# Refining an antibody Fv against the phosphocarrier protein NPr

The target was the phosphocarrier protein NPr from Enterobacterales.

Target sequence (residues cited without a prefix): MKTHEVIIRSEEGLHARPAADFVDKSISFTSKITLEKDGEIFNAKSITSVLSMGACKNDKIIIMADGADEAFAIADLTSLLNAVE

Starting Fv (heavy chain H: and light chain L:, each numbered sequentially): VH: DVQLQESGPSLVKPSQTLSLTCSVTGDAALFLYWSWIRKFPGNRLEYMGYVSLFGSTYYNPSLKSRISITRDTSKNQYYLDLNSVTTEDTATYYCANRYLQYWGQGTLVTVSA VL: DIVLTQSPATLSVTPGNSVSLSCRASQSVEYHLHWYQQKSHESPRLLIKYIEVRESGIPSRFRGRGRGTRFRLSINSVETEDFGMYFCQQEYNDRITFGGGTKLEIK

In silico complex, binder last:
Amino acid sequence: MKTHEVIIRSEEGLHARPAADFVDKSISFTSKITLEKDGEIFNAKSITSVLSMGACKNDKIIIMADGADEAFAIADLTSLLNAVE
Amino acid sequence: DVQLQESGPSLVKPSQTLSLTCSVTGDAALFLYWSWIRKFPGNRLEYMGYVSLFGSTYYNPSLKSRISITRDTSKNQYYLDLNSVTTEDTATYYCANRYLQYWGQGTLVTVSA
Amino acid sequence: DIVLTQSPATLSVTPGNSVSLSCRASQSVEYHLHWYQQKSHESPRLLIKYIEVRESGIPSRFRGRGRGTRFRLSINSVETEDFGMYFCQQEYNDRITFGGGTKLEIK
């Protein structure tokens, strides 16, 4: 299992299009991928779960990945969240 | 479990619009983006673009004003329109998810006068 | 566009022998390099993602490696079911491109 803390940079937060991009990328990995915000756990592969997290710009979240492609999942998802539109 | 199938005409005349449908069955909610790819004679593959469940699109700049990718989420169908075709558009056309893990069977479209 | 150059164009091998296929990128694609197999009359099938990670159900005789702009796909002890086309693909940017392919055929 690998984990990484990231700060949300999107002006929209992790909603709408940023959330759709993130969830779609998460689904592409074999690893189990979860998010933690304020001690609460969310399913990165579920659009409804990610939207319910309510992450806004400057919120800190932890990405957790466990599986054969966990290192690439962390790298790719971190890069996706660090990209500014 | 997701299955994709391309359908449409196998022969299109030059200057016409090539129109194809991708039908998605199974757990279609697994993916939020759907892509079109084509394979030319001689085995060259070209990524054409995608559409998202929310209507966002990306188009390969080489196709820019000629391509349109749309969706009907109520039918789980995704559409490719390629305008003003020439014989150089003869290819096997595939639909796939955005990250190219699931592919349809492909459909050969010949552009010939 | 990032150009992927595959070599050789055709590779003839006797089943049981091992082969290595080359893919070279015109600029660094970091870890965003993937390998596909396409057999006659079939759709492309993802074999290896992110240079070295085998997709589910892919036999361990398929291995990927690479660094920078140079990548290789190895097939140890080729089986008759392995013959077909092999493509590398990059998604480092939104301009997804594929290599020209290597045809693996029986010697």

All structures and outcomes here were computed, and none was measured in an assay.

## Step 1: H:S52->K

With H:S52->K, predicted binding appeared enhanced. The CDR-H2 serine had made no steady contact, whereas lysine formed a salt bridge with the target's helical D21, replacing one from H:R98. Its long, positive side chain probably suited this acidic site. The mutant became the parent, the design on which further mutations were made.

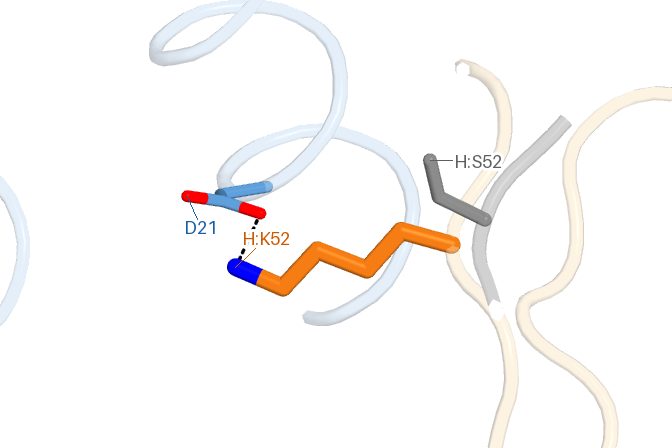
H:S52->K beside D21, with the old side chain in gray, the new one in orange and the target in blue. In every panel, a dashed line is a polar contact in that particular model; the description keeps to bonds found in a majority of the models.

## Step 2: H:Y99->K

For H:Y99->K, the computed call was far worse. The CDR-H3 tyrosine had lain against D24, K25 and S28 on the same helix as D21. The mutant could not be placed reliably, so any explanation is tentative: lysine may have lost the ring's broad contact while bringing positive charge near K25. The parent was kept.

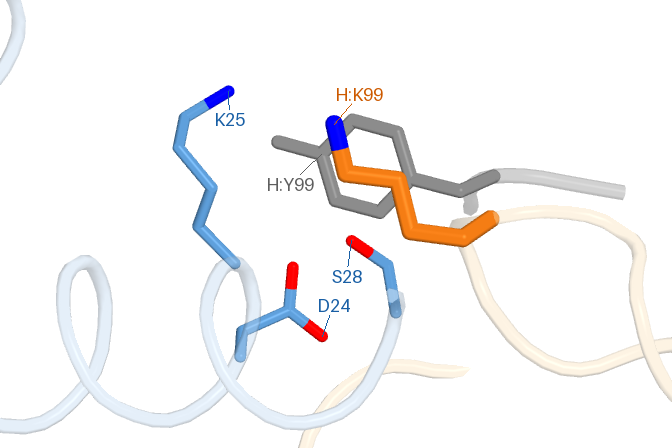
H:Y99->K with target residues D24, K25 and S28.

## Step 3: H:Q101->F/L:Y31->H/L:V53->L

The predicted outcome of H:Q101->F/L:Y31->H/L:V53->L was a loss of binding. In CDR-H3, phenylalanine still touched S28 but could not reproduce glutamine's hydrogen bond to its backbone. The CDR-L1 histidine preserved contact with F72 and a hydrogen bond to D76. The CDR-L2 leucine stayed on F72 and exchanged A68 for D69, while nearby L:Y50 lost its hydrogen bonds to K25 and D76. The missing polar contacts may explain the decline, and the set was dropped.

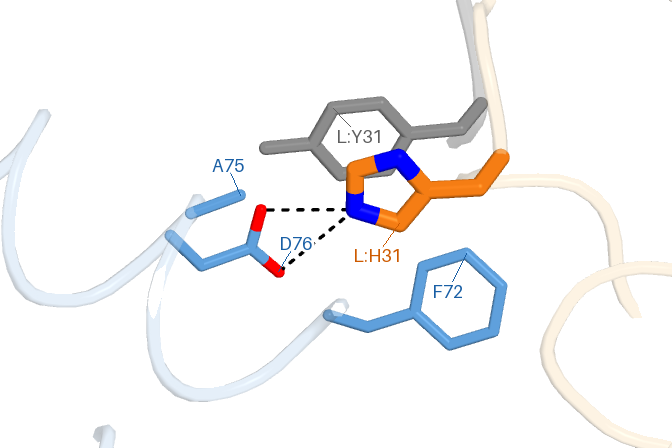
L:Y31->H with target residues F72, A75 and D76.

## Step 4: H:Y99->V/L:Y31->L

For predicted binding, H:Y99->V/L:Y31->L was very harmful. The heavy-chain tyrosine had covered D24, K25 and S28, and the light-chain one had met F72 and hydrogen-bonded to D76. Both replacements were smaller and lacked a polar group. With no dependable model of the complex, the damage could not be traced to either, and neither was retained.

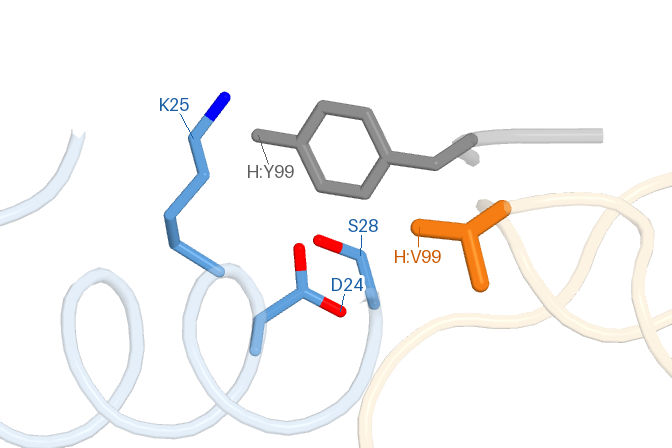
H:Y99->V with target residues D24, K25 and S28.

## Step 5: H:Y33->S/H:W34->Y

Against the target, the H:Y33->S/H:W34->Y form was predicted to perform better than the parent. In CDR-H1, H:Y33 had spanned A20, D21 and D24, with hydrogen bonds to both aspartates. Serine kept the backbone hydrogen bond to D24 and added one from its hydroxyl, while H:F54 settled against R17 and A20. A smaller residue may have let the loops sit differently. Position H:34 had no steady contact before or after, though an indirect contribution was possible. Both mutations were carried forward.

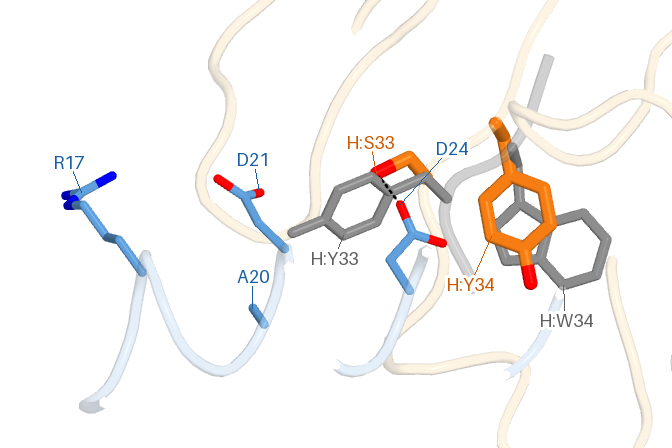
H:Y33->S/H:W34->Y with target residues R17, A20, D21 and D24.

## Step 6: H:F31->V/H:S56->D/L:E91->D

In the presence of H:F31->V/H:S56->D/L:E91->D, modelled binding appeared enhanced. Neither H:F31 in CDR-H1 nor H:S56 in CDR-H2 had steadily contacted the target in the parent. Now valine nestled against the hydrophobic V23 and I47, and aspartate formed a salt bridge with R17. In CDR-L3, shortening glutamate to aspartate drew a negative charge away from D76. Each change made chemical sense, but their shares of the gain were not separated. This design became the parent.

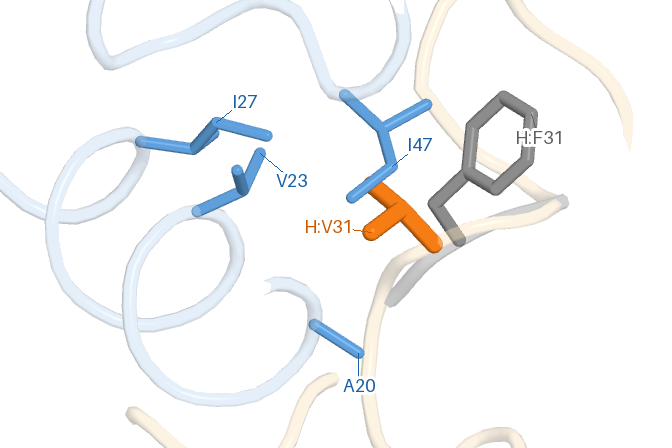
H:F31->V with target residues A20, V23, I27 and I47.

## Step 7: H:F54->Y

The computed call on H:F54->Y was no difference. Both CDR-H2 rings rested on A16, R17 and A20, where a target loop leads into the helix. The added hydroxyl found no hydrogen-bond partner on the target, suggesting that the ring supplied what mattered. Phenylalanine stayed.

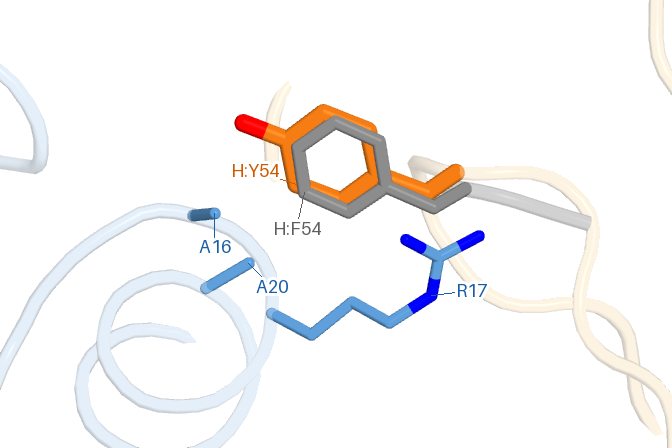
H:F54->Y with target residues A16, R17 and A20.

## Step 8: H:Y99->E

The outcome of H:Y99->E was a large loss of predicted binding. Of the tyrosine's partners, D24, K25 and S28, glutamate retained only S28. CDR-H1 also shifted, with H:S33 losing its backbone hydrogen bond to D24 and H:V31 leaving V23. Reduced coverage and an acid near D24 probably both hurt, despite a new salt bridge from H:R98 to D24. The mutation was discarded.

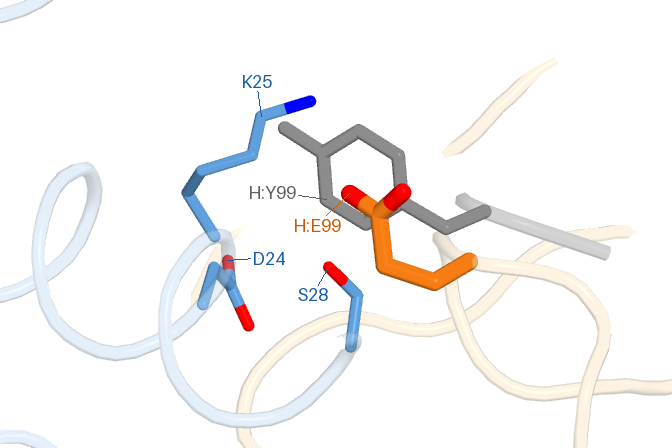
H:Y99->E with target residues D24, K25 and S28.

## Step 9: H:S33->Y/H:K52->S/L:V53->L

H:S33->Y/H:K52->S/L:V53->L was predicted to be very harmful to binding. The heavy-chain mutations restored starting residues. Tyrosine hydrogen-bonded to D21 but gave up serine's hydrogen bonds to D24, and the H:K52 salt bridge vanished, although H:R98 again paired with D21. The light-chain leucine kept D69 and F72 but lost A68. The result was consistent with undoing gains from steps 1 and 5, though the leucine may have contributed. The parent stood.

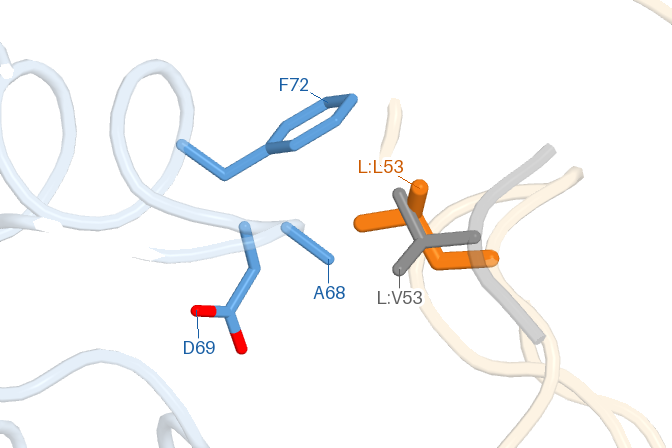
L:V53->L with target residues A68, D69 and F72.

## Step 10: L:E52->L

The L:E52->L form performed on a par with the parent in the prediction. This CDR-L2 position only grazed F72, whether it held glutamate or leucine. A hydrophobic side chain might suit an aromatic neighbour, but it apparently lay too far out to benefit. Glutamate was retained.

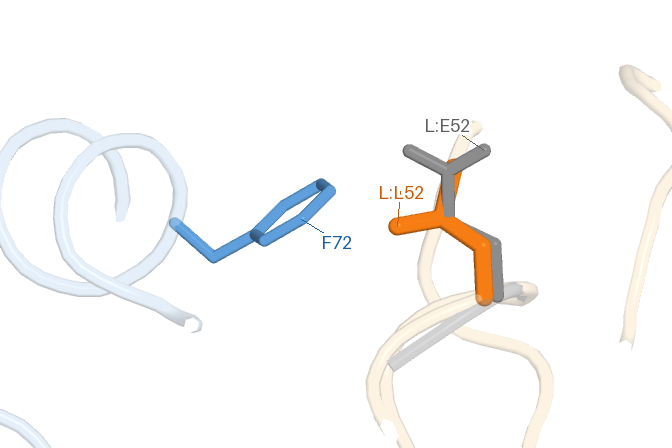
L:E52->L with target residue F72.

## Step 11: H:V31->S/H:S33->H/H:Y99->Q

With H:V31->S/H:S33->H/H:Y99->Q, computed binding appeared essentially unaffected. Serine at H:31 left V23 and I47 and merely brushed D24 and I27. Histidine lay against D21 and D24, keeping the backbone hydrogen bond to D24 but not the side-chain one. Glutamine lost K25, held S28 and hydrogen-bonded to D24, while H:L32 moved onto A20 and V23.

Gains may have offset losses. Tyrosine at H:99 was thus replaceable in this setting, perhaps because glutamine is uncharged and can donate a hydrogen bond. The parent remained in place.

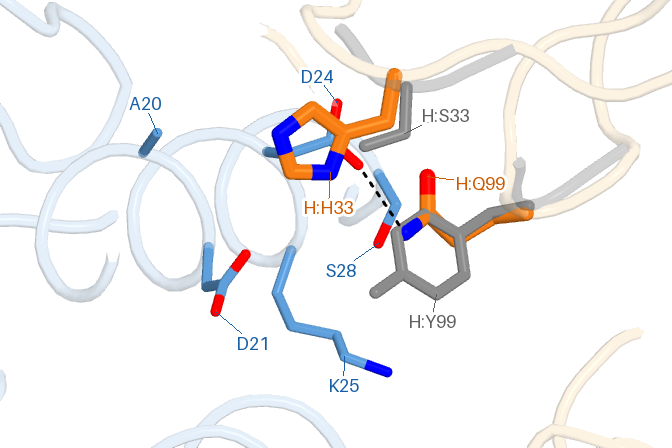
H:Y99->Q/H:S33->H with target residues A20, D21, D24, K25 and S28.

## Step 12: H:L32->K/L:H32->Y

For H:L32->K/L:H32->Y, the predicted call was worse. The CDR-H1 leucine had leaned on I27, and lysine touched both I27 and D24 without forming a salt bridge. In CDR-L1, tyrosine hydrogen-bonded to D76, which histidine had hardly reached, but L:Y31 lay less closely against that aspartate. H:F54 also lost A20. An unpaired charge beside hydrophobic I27 was one possible cost, though neither mutation was tested alone. Both were dropped.

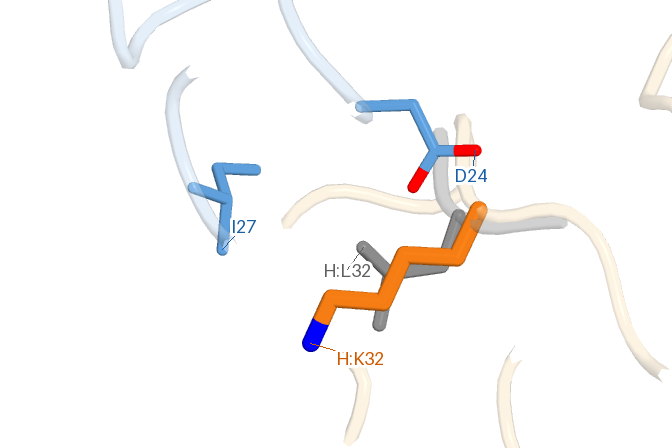
H:L32->K with target residues D24 and I27.

## Step 13: L:Y31->H

The modelled outcome of L:Y31->H was no real change in binding. The smaller ring lost tyrosine's snug contact with A75 and D76, yet kept F72 and the hydrogen bond to D76. Those retained interactions were apparently enough. This also suggested that the other mutations drove the loss in step 3, although that parent differed. Tyrosine stayed.

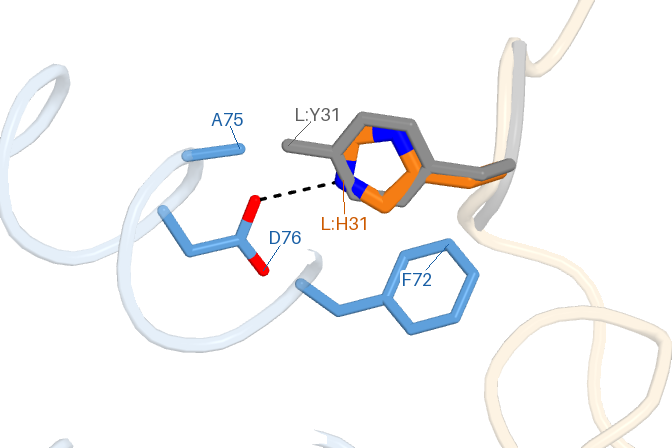
L:Y31->H with target residues F72, A75 and D76.

## Step 14: H:S33->K/H:Y99->E

For computed binding, H:S33->K/H:Y99->E was very harmful. Lysine formed a salt bridge with D21 but lost serine's side-chain hydrogen bond to D24. Glutamate, in place of the tyrosine ring, touched S28 and paired with K25 while sitting close to the like charge of D24. As in step 8, an acid seemed poorly suited to H:99, and the new salt bridges did not rescue the design. The parent was kept.

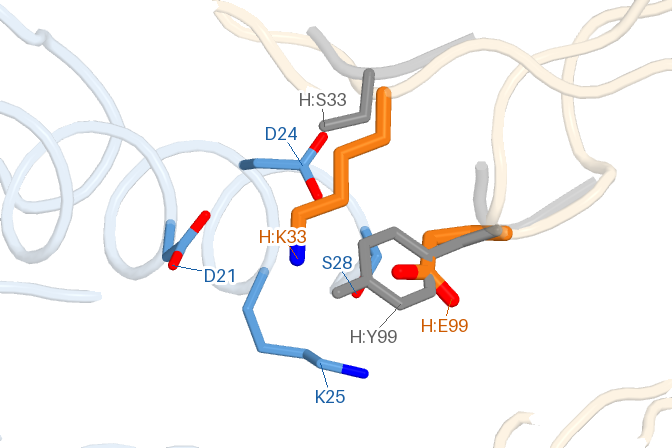
H:Y99->E/H:S33->K with target residues D21, D24, K25 and S28.

## Step 15: H:L32->I/H:Y99->L/L:Y31->H

Against the target, the H:L32->I/H:Y99->L/L:Y31->H form was predicted to perform worse than the parent. Isoleucine moved from I27 to A20, V23 and D24. Leucine at H:99 met I27 and S28 but left D24 and K25, and H:S33 lost its backbone hydrogen bond to D24. Histidine again held F72 and D76. Since it had been neutral alone in step 13, the heavy-chain mutations were the likelier cause. None was carried forward.

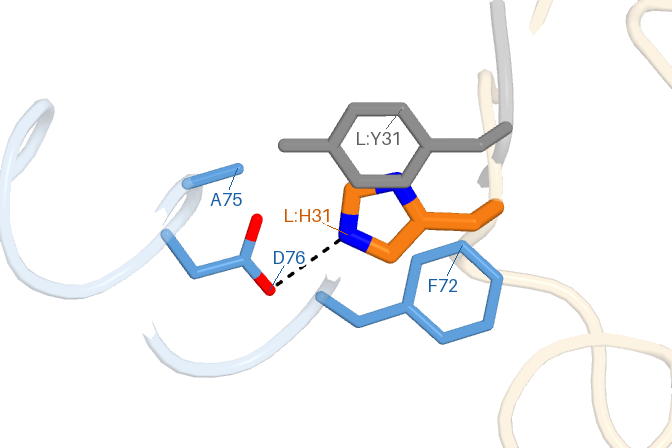
L:Y31->H with target residues F72, A75 and D76.

## The resulting design

The best design came from step 6 and carried H:F31->V/H:Y33->S/H:W34->Y/H:S52->K/H:S56->D/L:E91->D. Its predicted binding was far better than that of the starting Fv, and its interface was modelled with confidence.

Final sequences: VH: DVQLQESGPSLVKPSQTLSLTCSVTGDAALVLSYSWIRKFPGNRLEYMGYVKLFGDTYYNPSLKSRISITRDTSKNQYYLDLNSVTTEDTATYYCANRYLQYWGQGTLVTVSA VL: DIVLTQSPATLSVTPGNSVSLSCRASQSVEYHLHWYQQKSHESPRLLIKYIEVRESGIPSRFRGRGRGTRFRLSINSVETEDFGMYFCQQDYNDRITFGGGTKLEIK

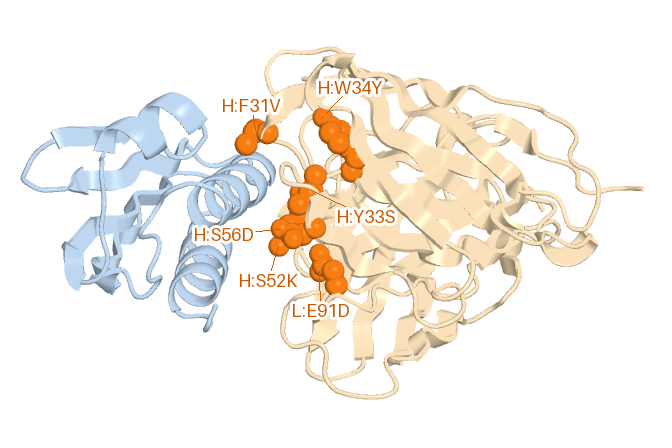
The whole final complex, with the target in pale blue, the binder in pale orange and side chains that differ from the start as orange spheres.

## What NPr wants from a binder

Along the helix from R17 to S28, the predictions favored matched charges: lysine at H:52 for D21 and, as part of a combined change, aspartate at H:56 for R17. The best design also placed a small hydrogen-bonding residue at H:33 against D24, aliphatic side chains at H:31 and H:32 against V23, I47 and I27, and an aromatic ring at H:54 over A20. At H:99 the predictions favored tyrosine, with glutamine tolerated in one combination. Glutamine at H:101 supplied a hydrogen bond to the S28 backbone.

On the light chain, the models favored a hydrogen-bonding ring at L:31, either tyrosine or histidine, facing F72 and D76. L:Y50 engaged the same pair, L:V53 covered A68, D69 and F72, and framework residue L:K49 reached T30 and D69.

The predictions argued most clearly against lysine or glutamate at H:99, between the oppositely charged D24 and K25. Designs with aliphatic residues there, lysine at H:32 or leucine at L:53 also fared worse, though only in combinations. Extra hydrophobicity at the peripheral L:52 and an unpartnered hydroxyl at H:54 brought no predicted gain.